Design review: a nanobody against the Marinobacter Rho-binding antiterminator

The surface covered by this nanobody on the Marinobacter Rho-binding antiterminator consisted mostly of β-strands, with hydrophobic side chains set among polar ones and loops at the margins.

Target sequence: MSASNPSPATMSWTLQQRLQEYARAMKLAEIIYQDPNGQVCVVHGVIRDVLSRAGRDFVVLGKGQVVSADHIIMIDGERLTKE

Starting nanobody, 119 residues: EVQLLESGGGEVQPGGSLRLSCAASGFTLSKSYMSWYRQAPGKQREWVSVITGSGTTAYAESVKGRFTISRDNAKNTLYLQMSSLRAEDTAVYYCAKINYLSDGPITYWGQGTLVTVKP

Predicted structure:
């Protein structure tokens, strides 16, 4: 078993906890992300859930949008810094 | 009417520096999400940097530590300071305004300014 291949879709424990706190608080967030075409988009939404599937992390927004955590640039003006 | 006019492109040696400018009109730049993109010959346009209305910045990994996005609110102008330039930075650079209050993302683009890093 080799754990040396970091998953680019997997976020750090600290980041995961912060996103779960948003979801638990039902907090409205301003999220900046890249869409599949590479364009930067801004959405205002409640983070409903944080999911891990097939080694990748996803953020589910209140209107049903699903955004890969690797494609999120900022939440509420704070950069997603991998630790 | 939203207008974006890029300038400051040119030819530069590897390791050199350039500052790109984007003069904005028709909106208040300091209240907008602004970004830089680039498109190299034969490649898709790629995101380079973003600055938020509050002034927070982010960068693509390929330029982090070498490029700095900034703005001068009094001049309604966005900047991209590029340092430690490499041949792979050769591209047309575009300034863009992000609009998030519509039926989908609507991005306003400038005409672009060419940056050539000589091999």
């Amino acid at each position: 078993m080799s754990a040396s291949n970091p998953s680019p879709a997997t976020m750090s424990w600290t980041l995961q906890q912060r996103l779960q706190e948003y979801a638990r608080a039902m907090k409205l967030a301003e999220i900046i992300y890249q869409d599949p075409n590479g364009q930067v988009c801004v959405v205002h939404g409640v983070i409903r859930d944080v999911l891990s599937r097939a080694g990748r992390d996803f953020v589910v927004l209140g209107k049903g949008q699903v955004v890969s955590a690797d494609h999120i640039i900022m939440i509420d003006g704070e950069r997603l810094t991998k630790e | 009417e939203v207008q974006l006019l890029e300038s400051g492109g040119g030819e530069v040696q590897p390791g050199g520096s350039l500052r790109l400018s984007c003069a904005a009109s028709g909106f208040t730049l300091s209240k907008s999400y602004m970004s830089w993109y680039r498109q190299a010959p034969g490649k898709q346009r790629e995101w380079v940097s973003v600055i938020t209305g509050s002034g927070t910045t982010a960068y693509a990994e390929s330029v982090k530590g070498r490029f700095t996005i900034s703005r001068d609110n009094a001049k309604n102008t966005l900047y991209l300071q590029m340092s430690s330039l490499r041949a792979e930075d050769t591209a047309v650079y575009y300034c863009a305004k992000i609009n998030y209050l519509s039926d989908g993302p609507i991005t306003y683009w400038g005409q672009g300014t060419l940056v050539t890093v000589k091999p």

All structures and outcomes here were computed, and none was measured in an experiment. Numbering runs sequentially along each chain and follows no antibody scheme.

At the start, the binder's Y33 in CDR1 lay against the target's E30, I32 and V42, while its framework residues Y37 and W47 met the area around target V40. CDR2 reached the target's M74, G77 and R79, and CDR3 covered its strand from Q39 to H44. Each design was made from, and compared with, the best so far, called the reference.

1. Y33→R in CDR1 was predicted to bind far more loosely than the reference. The tyrosine had hydrogen-bonded to the target's E30 and rested on I32 and V42, whereas the arginine variant could not be placed reliably. Arginine can pair with glutamate, but probably made a poor substitute for a ring over hydrophobic side chains.

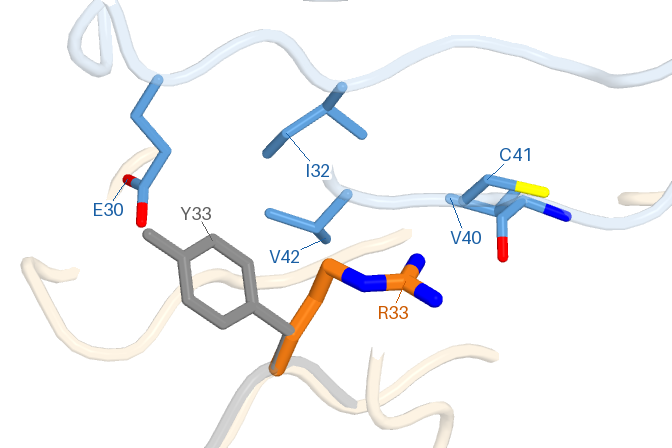
Y33→R laid onto the earlier pose, with the old side chain gray, the new one orange and target E30, I32 and V42 blue. The close-ups each come from a single predicted structure, whose polar contacts are dashed; only those that persist from model to model count as bonds in the text.

2. As a variant of the reference, T107→Y in CDR3 was a weaker binder in the prediction. Threonine had formed a hydrogen bond with the target's Q39. No dependable arrangement emerged for tyrosine, so crowding by the larger ring remained only a possible explanation.

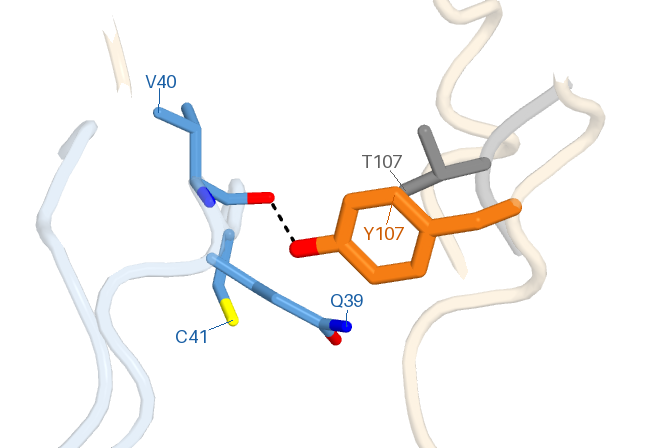
T107→Y beside target Q39, V40 and C41.

3. The T56→G variant brought neither gain nor loss in predicted binding and was not kept. In CDR2, threonine had leaned on the target's M74 and G77. Glycine only grazed M74, while the binder's I98 gained contact with target V42. The threonine's packing was apparently either dispensable or offset.

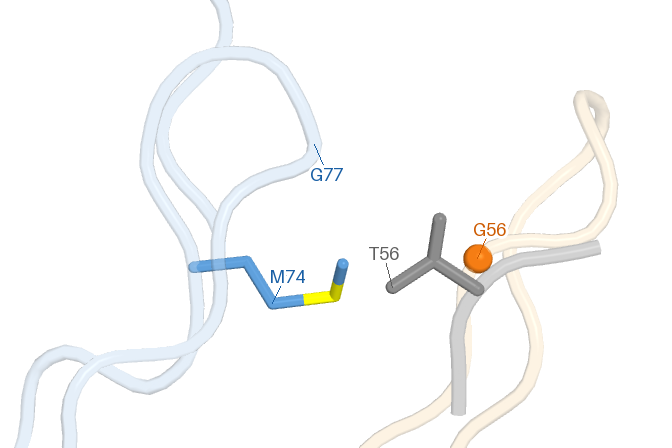
T56→G with target M74 and G77.

4. For the Y100→P variant, the modelled interface bound better, and it became the reference. Proline kept this CDR3 position against the target's V42 and H44. New hydrogen bonds joined binder Y33 to target H44, and the backbone of binder L101 to that of target V42. Proline restricts the backbone and may have set the loop in a shape suited to pairing with the strand.

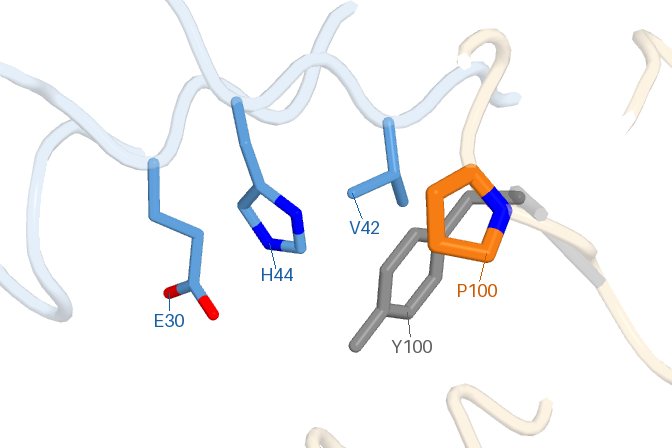
Y100→P near target E30, V42 and H44.

5. A58→M in CDR2 gave a binder expected to be much looser than the reference. Alanine had only brushed the target's I73, M74 and R79, and the methionine variant had no trustworthy placement. Light contact need not mean spare room, and the long side chain may not have fitted.

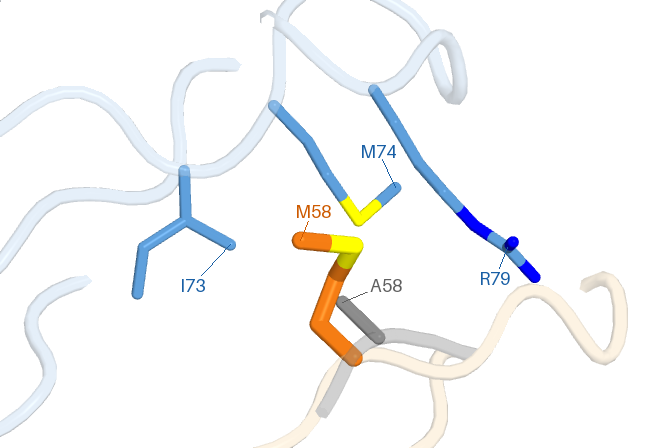
A58→M with target I73, M74 and R79.

6. As a variant of the reference, G53→P + T56→S in CDR2 was a stronger predicted binder, and both mutations were carried forward. Position 53 made no lasting target contact before or after. Serine lost threonine's packing on the target's M74 but stayed against G77 and hydrogen-bonded to its backbone. Binder A58 now met target M74 and binder Y33 rested on target H44, while binder Y37 lost its packing on target Q39. The new bond, a stiffer loop or both could have helped; neither mutation was tested alone.

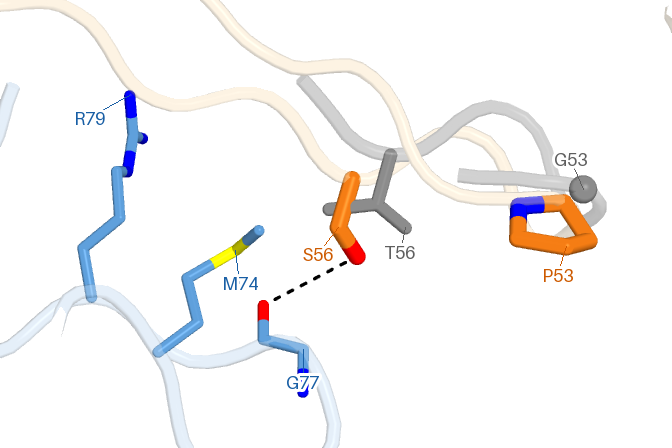
G53→P + T56→S near target M74, G77 and R79.

7. The Y33→I variant was dropped, with far worse predicted binding. Isoleucine still covered the target's I32 and V42 but lost the hydrogen bonds and packing with E30 and H44. Added contacts from binder S56 to target M74 and binder I98 to target V42 did not compensate, suggesting that hydrophobic contact was only part of the tyrosine's job.

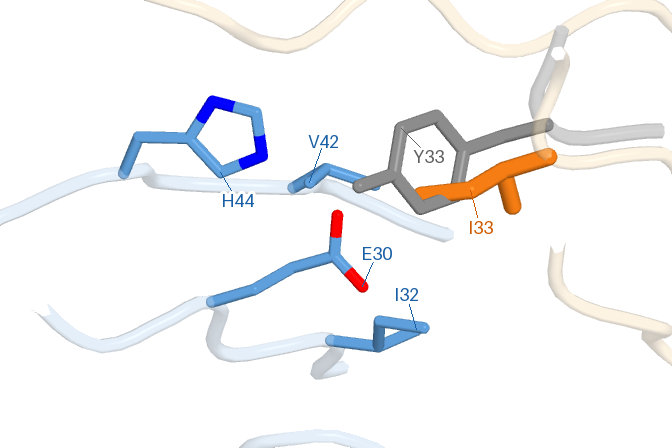
Y33→I among target E30, I32, V42 and H44.

8. For the Y33→L variant, the computed interface bound far worse. No reliable complex was obtained. Like isoleucine, leucine lacks both the flat ring and the hydroxyl, and its side chain could not have renewed the hydrogen bonds to the target's E30 and H44.

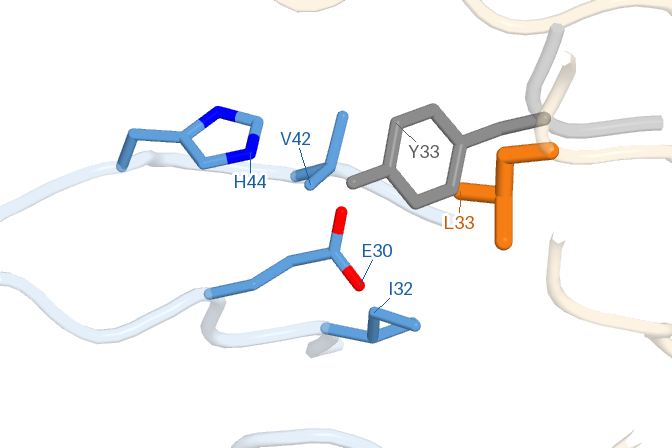
Y33→L with target E30, I32, V42 and H44.

9. T52→F in CDR2 was predicted to loosen binding greatly. Threonine had sat just within reach of the target's E30, I32 and M74, and the variant's position on the target was uncertain. A phenyl ring here may have crowded the patch already occupied by the binder's Y33.

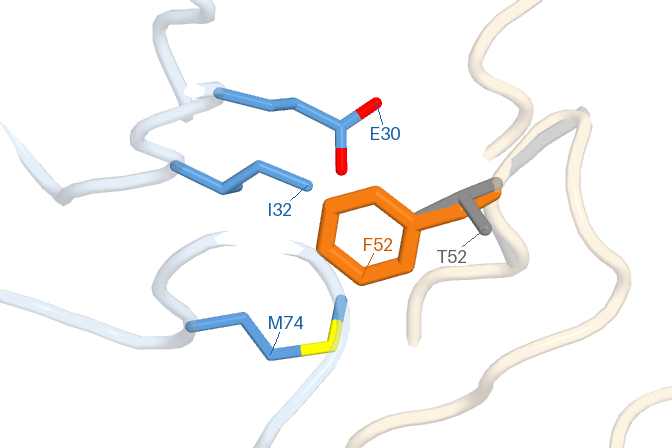
T52→F laid onto the earlier pose, with target E30, I32 and M74.

10. As a variant of the reference, Y59→K in CDR2 was computed to be about equally effective and was not adopted. Tyrosine had skimmed the target's E83, and lysine found no steady partner. An opposite charge nearby was evidently not enough to produce a salt bridge.

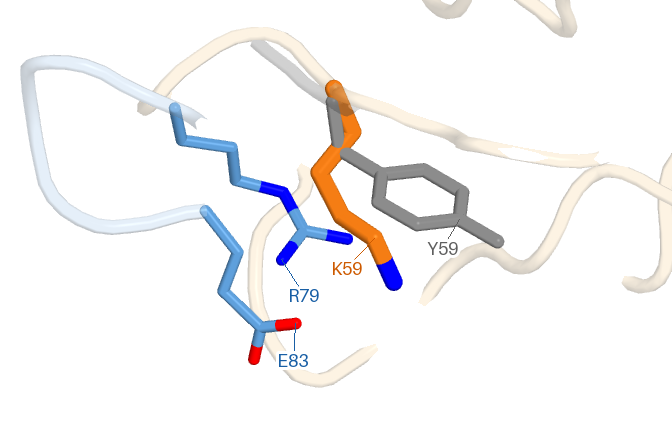
Y59→K near target R79 and E83.

11. The I98→W variant was set aside as a far worse predicted binder. Isoleucine in CDR3 had rested on the target's V40, while tryptophan lay on V42. Binder D103 gained packing on target V43 and a hydrogen bond to the H44 backbone, but binder P100 lost its hold on target V42 and H44. The bulky ring seemed to have pushed the loop into a poorer arrangement.

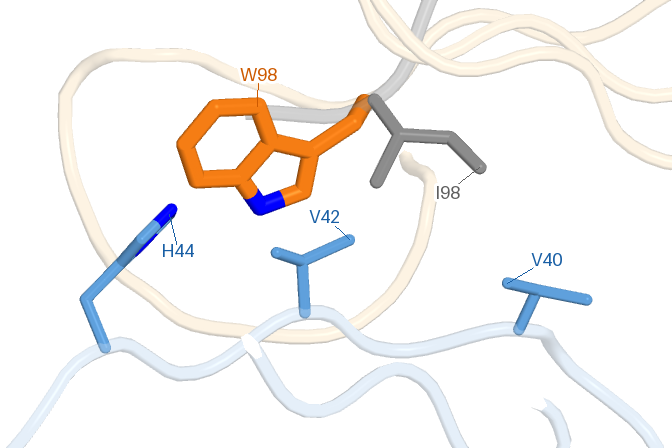
I98→W with target V40, V42 and H44.

12. For the Y33→A + L101→V variant, the modelled interface bound much worse. Alanine reduced the tyrosine's network to a faint contact with target V42, whereas valine preserved leucine's backbone bond to V42 and packing on V43. The binder's T52 and I98 gained packing, and its A58 and P100 lost some. Removing the tyrosine was the likelier cause, given the earlier substitutions there, though neither mutation was isolated.

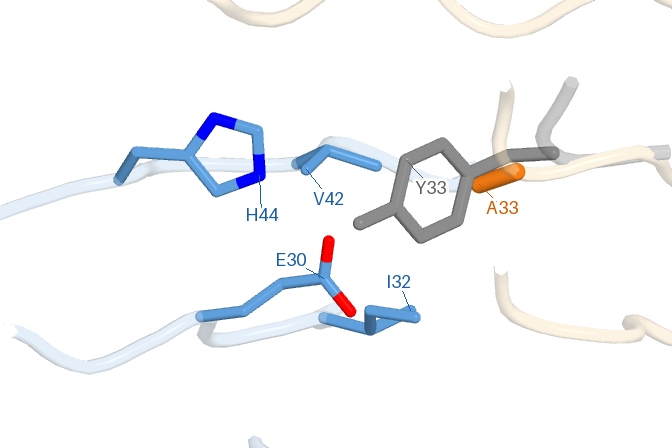
Y33→A among target E30, I32, V42 and H44.

13. T107→S left predicted binding on par with the reference, which was retained. By this stage threonine only brushed the target's Q39, and serine made no persistent contact. There was apparently little to lose by removing the methyl group.

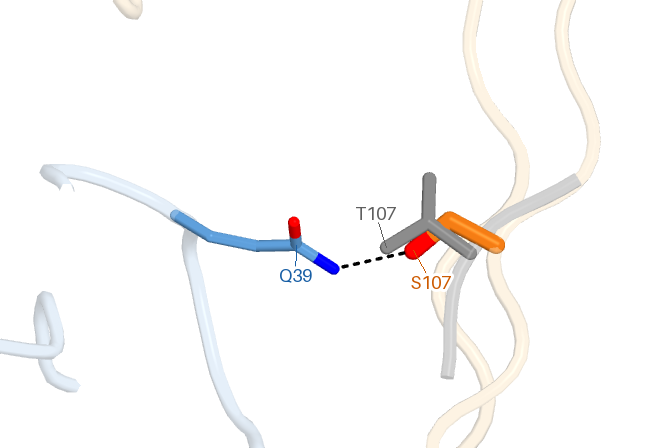
T107→S beside target Q39.

14. As a variant of the reference, Y59→T was an about equally good binder in the prediction and was not kept. The slight contact with target E83 gave way to a hydrogen bond from the residue's backbone to target R79, while binder T57 lost its own backbone bond to that arginine. This looked like an even exchange.

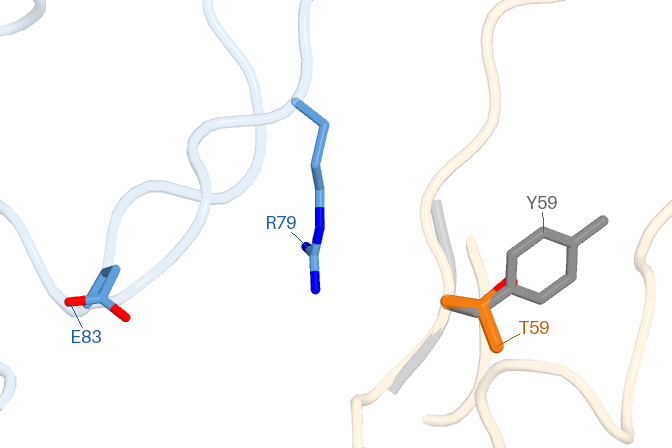
Y59→T with target R79 and E83.

15. The P100→W variant was dropped for worse predicted binding. Tryptophan stayed on the target's V42 and hydrogen-bonded to its backbone, but gave up H44, and binder T57 lost its bond to target R79. With tyrosine also ranking below proline, loop shape seemed to matter more here than aromatic surface.

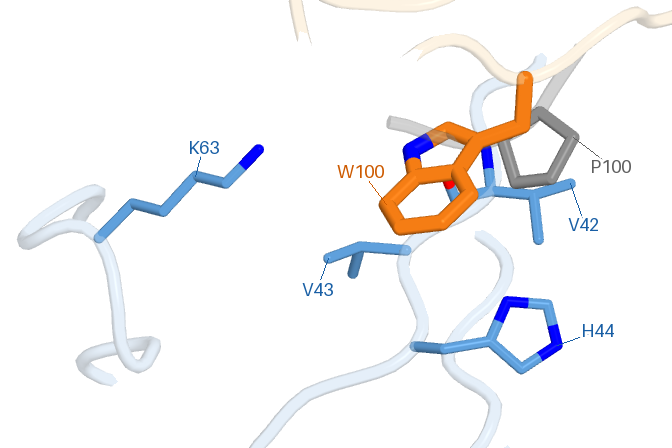
P100→W near target V42, V43, H44 and K63.

16. For the S56→F + P100→W variant, the computed interface bound far worse. Phenylalanine remained against the target's G77 without serine's hydrogen bond, and tryptophan lay on V42 but not H44. The decline exceeded that of P100→W alone, suggesting an added cost from phenylalanine. Since glycine had been tolerated at position 56, bulk may have contributed.

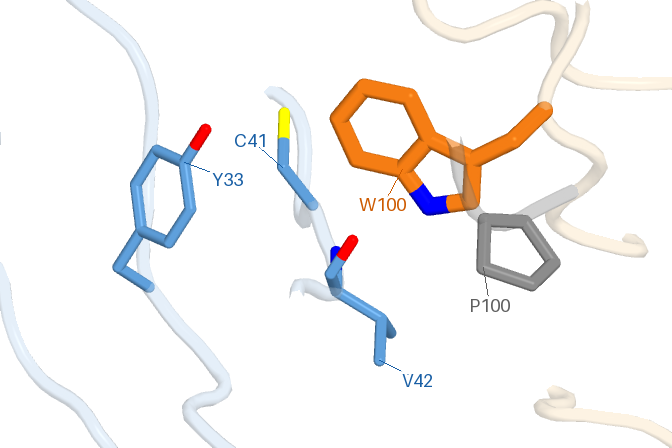
P100→W with the old binder laid onto the new pose, showing the target's own Y33, C41 and V42.

17. Y33→M + I98→V was expected to bind far more loosely than the reference. No credible placement showed what became of the tyrosine's network or the isoleucine's contact with target V40. The result matched the other losses of binder Y33 and left the effect of valine unresolved.

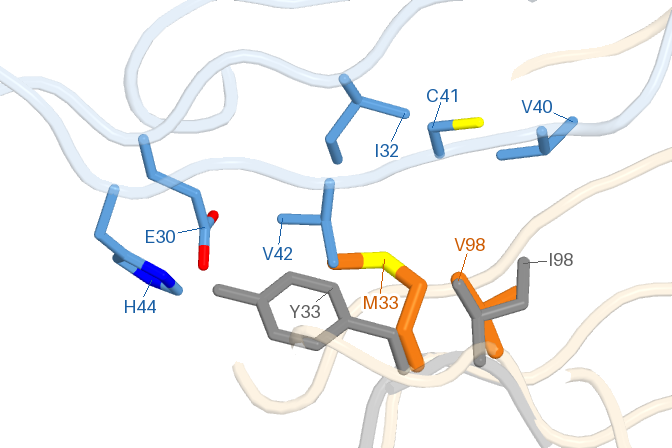
Y33→M + I98→V with target E30, I32, V40, V42 and H44.

18. L101→S in CDR3 was a stronger predicted binder and became the new reference. Serine gave up leucine's packing on the target's V43 but kept the backbone bond with V42. Neighbouring binder S102 now lay against target K63 and hydrogen-bonded through its backbone to target Q65. Binder I98 gained target V42, although binder T57 lost its bond to target R79. A small polar residue may have let the loop settle more fully onto the surface.

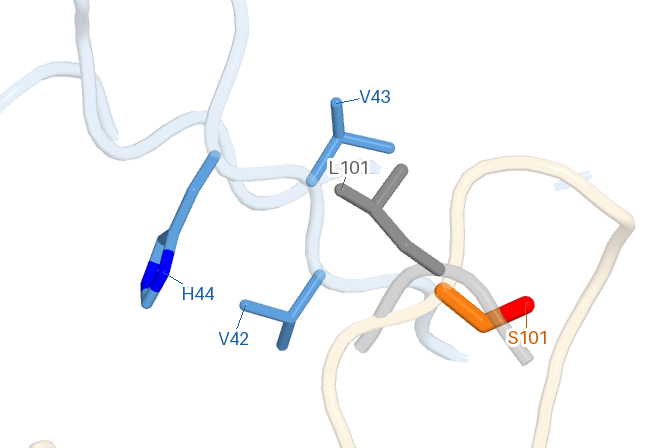
L101→S beside target V42, V43 and H44.

19. The T107→I variant showed no real gain or loss in predicted binding, so threonine stayed. Isoleucine rested against the target's Q39, where threonine had only grazed Q39 and V40. Extra hydrophobic contact with a polar side chain probably offered little.

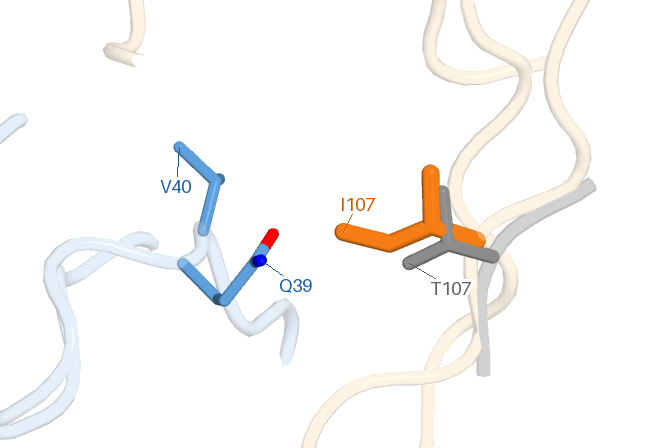
T107→I with target Q39 and V40.

The best overall was design 18, carrying G53→P + T56→S + Y100→P + L101→S. Its predicted binding ranked far above that of the start, with moderate confidence in the modelled interface.

Final sequence: EVQLLESGGGEVQPGGSLRLSCAASGFTLSKSYMSWYRQAPGKQREWVSVITPSGSTAYAESVKGRFTISRDNAKNTLYLQMSSLRAEDTAVYYCAKINPSSDGPITYWGQGTLVTVKP

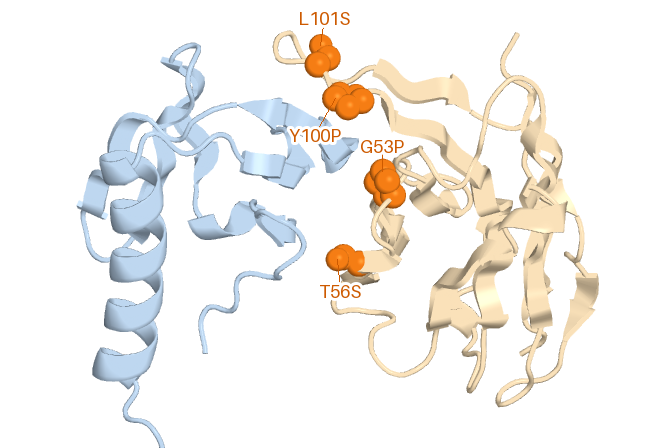
The whole final complex, with the target pale blue, the binder pale orange and side chains that differ from the start as orange spheres.

The predictions most consistently favored tyrosine at binder position 33, covering the target's I32 and V42 while hydrogen-bonding to E30 and H44. In CDR3 they favored isoleucine over tryptophan at 98, proline at 100 and a small serine at 101, whose backbone paired with target V42. In the final model, binder S102 and D103 engaged target K63, the latter through a salt bridge. Binder Y37, W47 and P105 covered the area around target Q39 to C41. None of these five was varied.

In CDR2, the predictions favored small side chains: threonine at 52, alanine at 58, and serine at 56 bonded to the target's G77 backbone, introduced together with proline at 53. Binder position 59 tolerated lysine or threonine, and 107 tolerated serine or isoleucine. The changes to avoid, by these predictions, were replacing the binder's Y33, placing methionine at 58, or putting large aromatic side chains at 52, 56, 98, 100 or 107.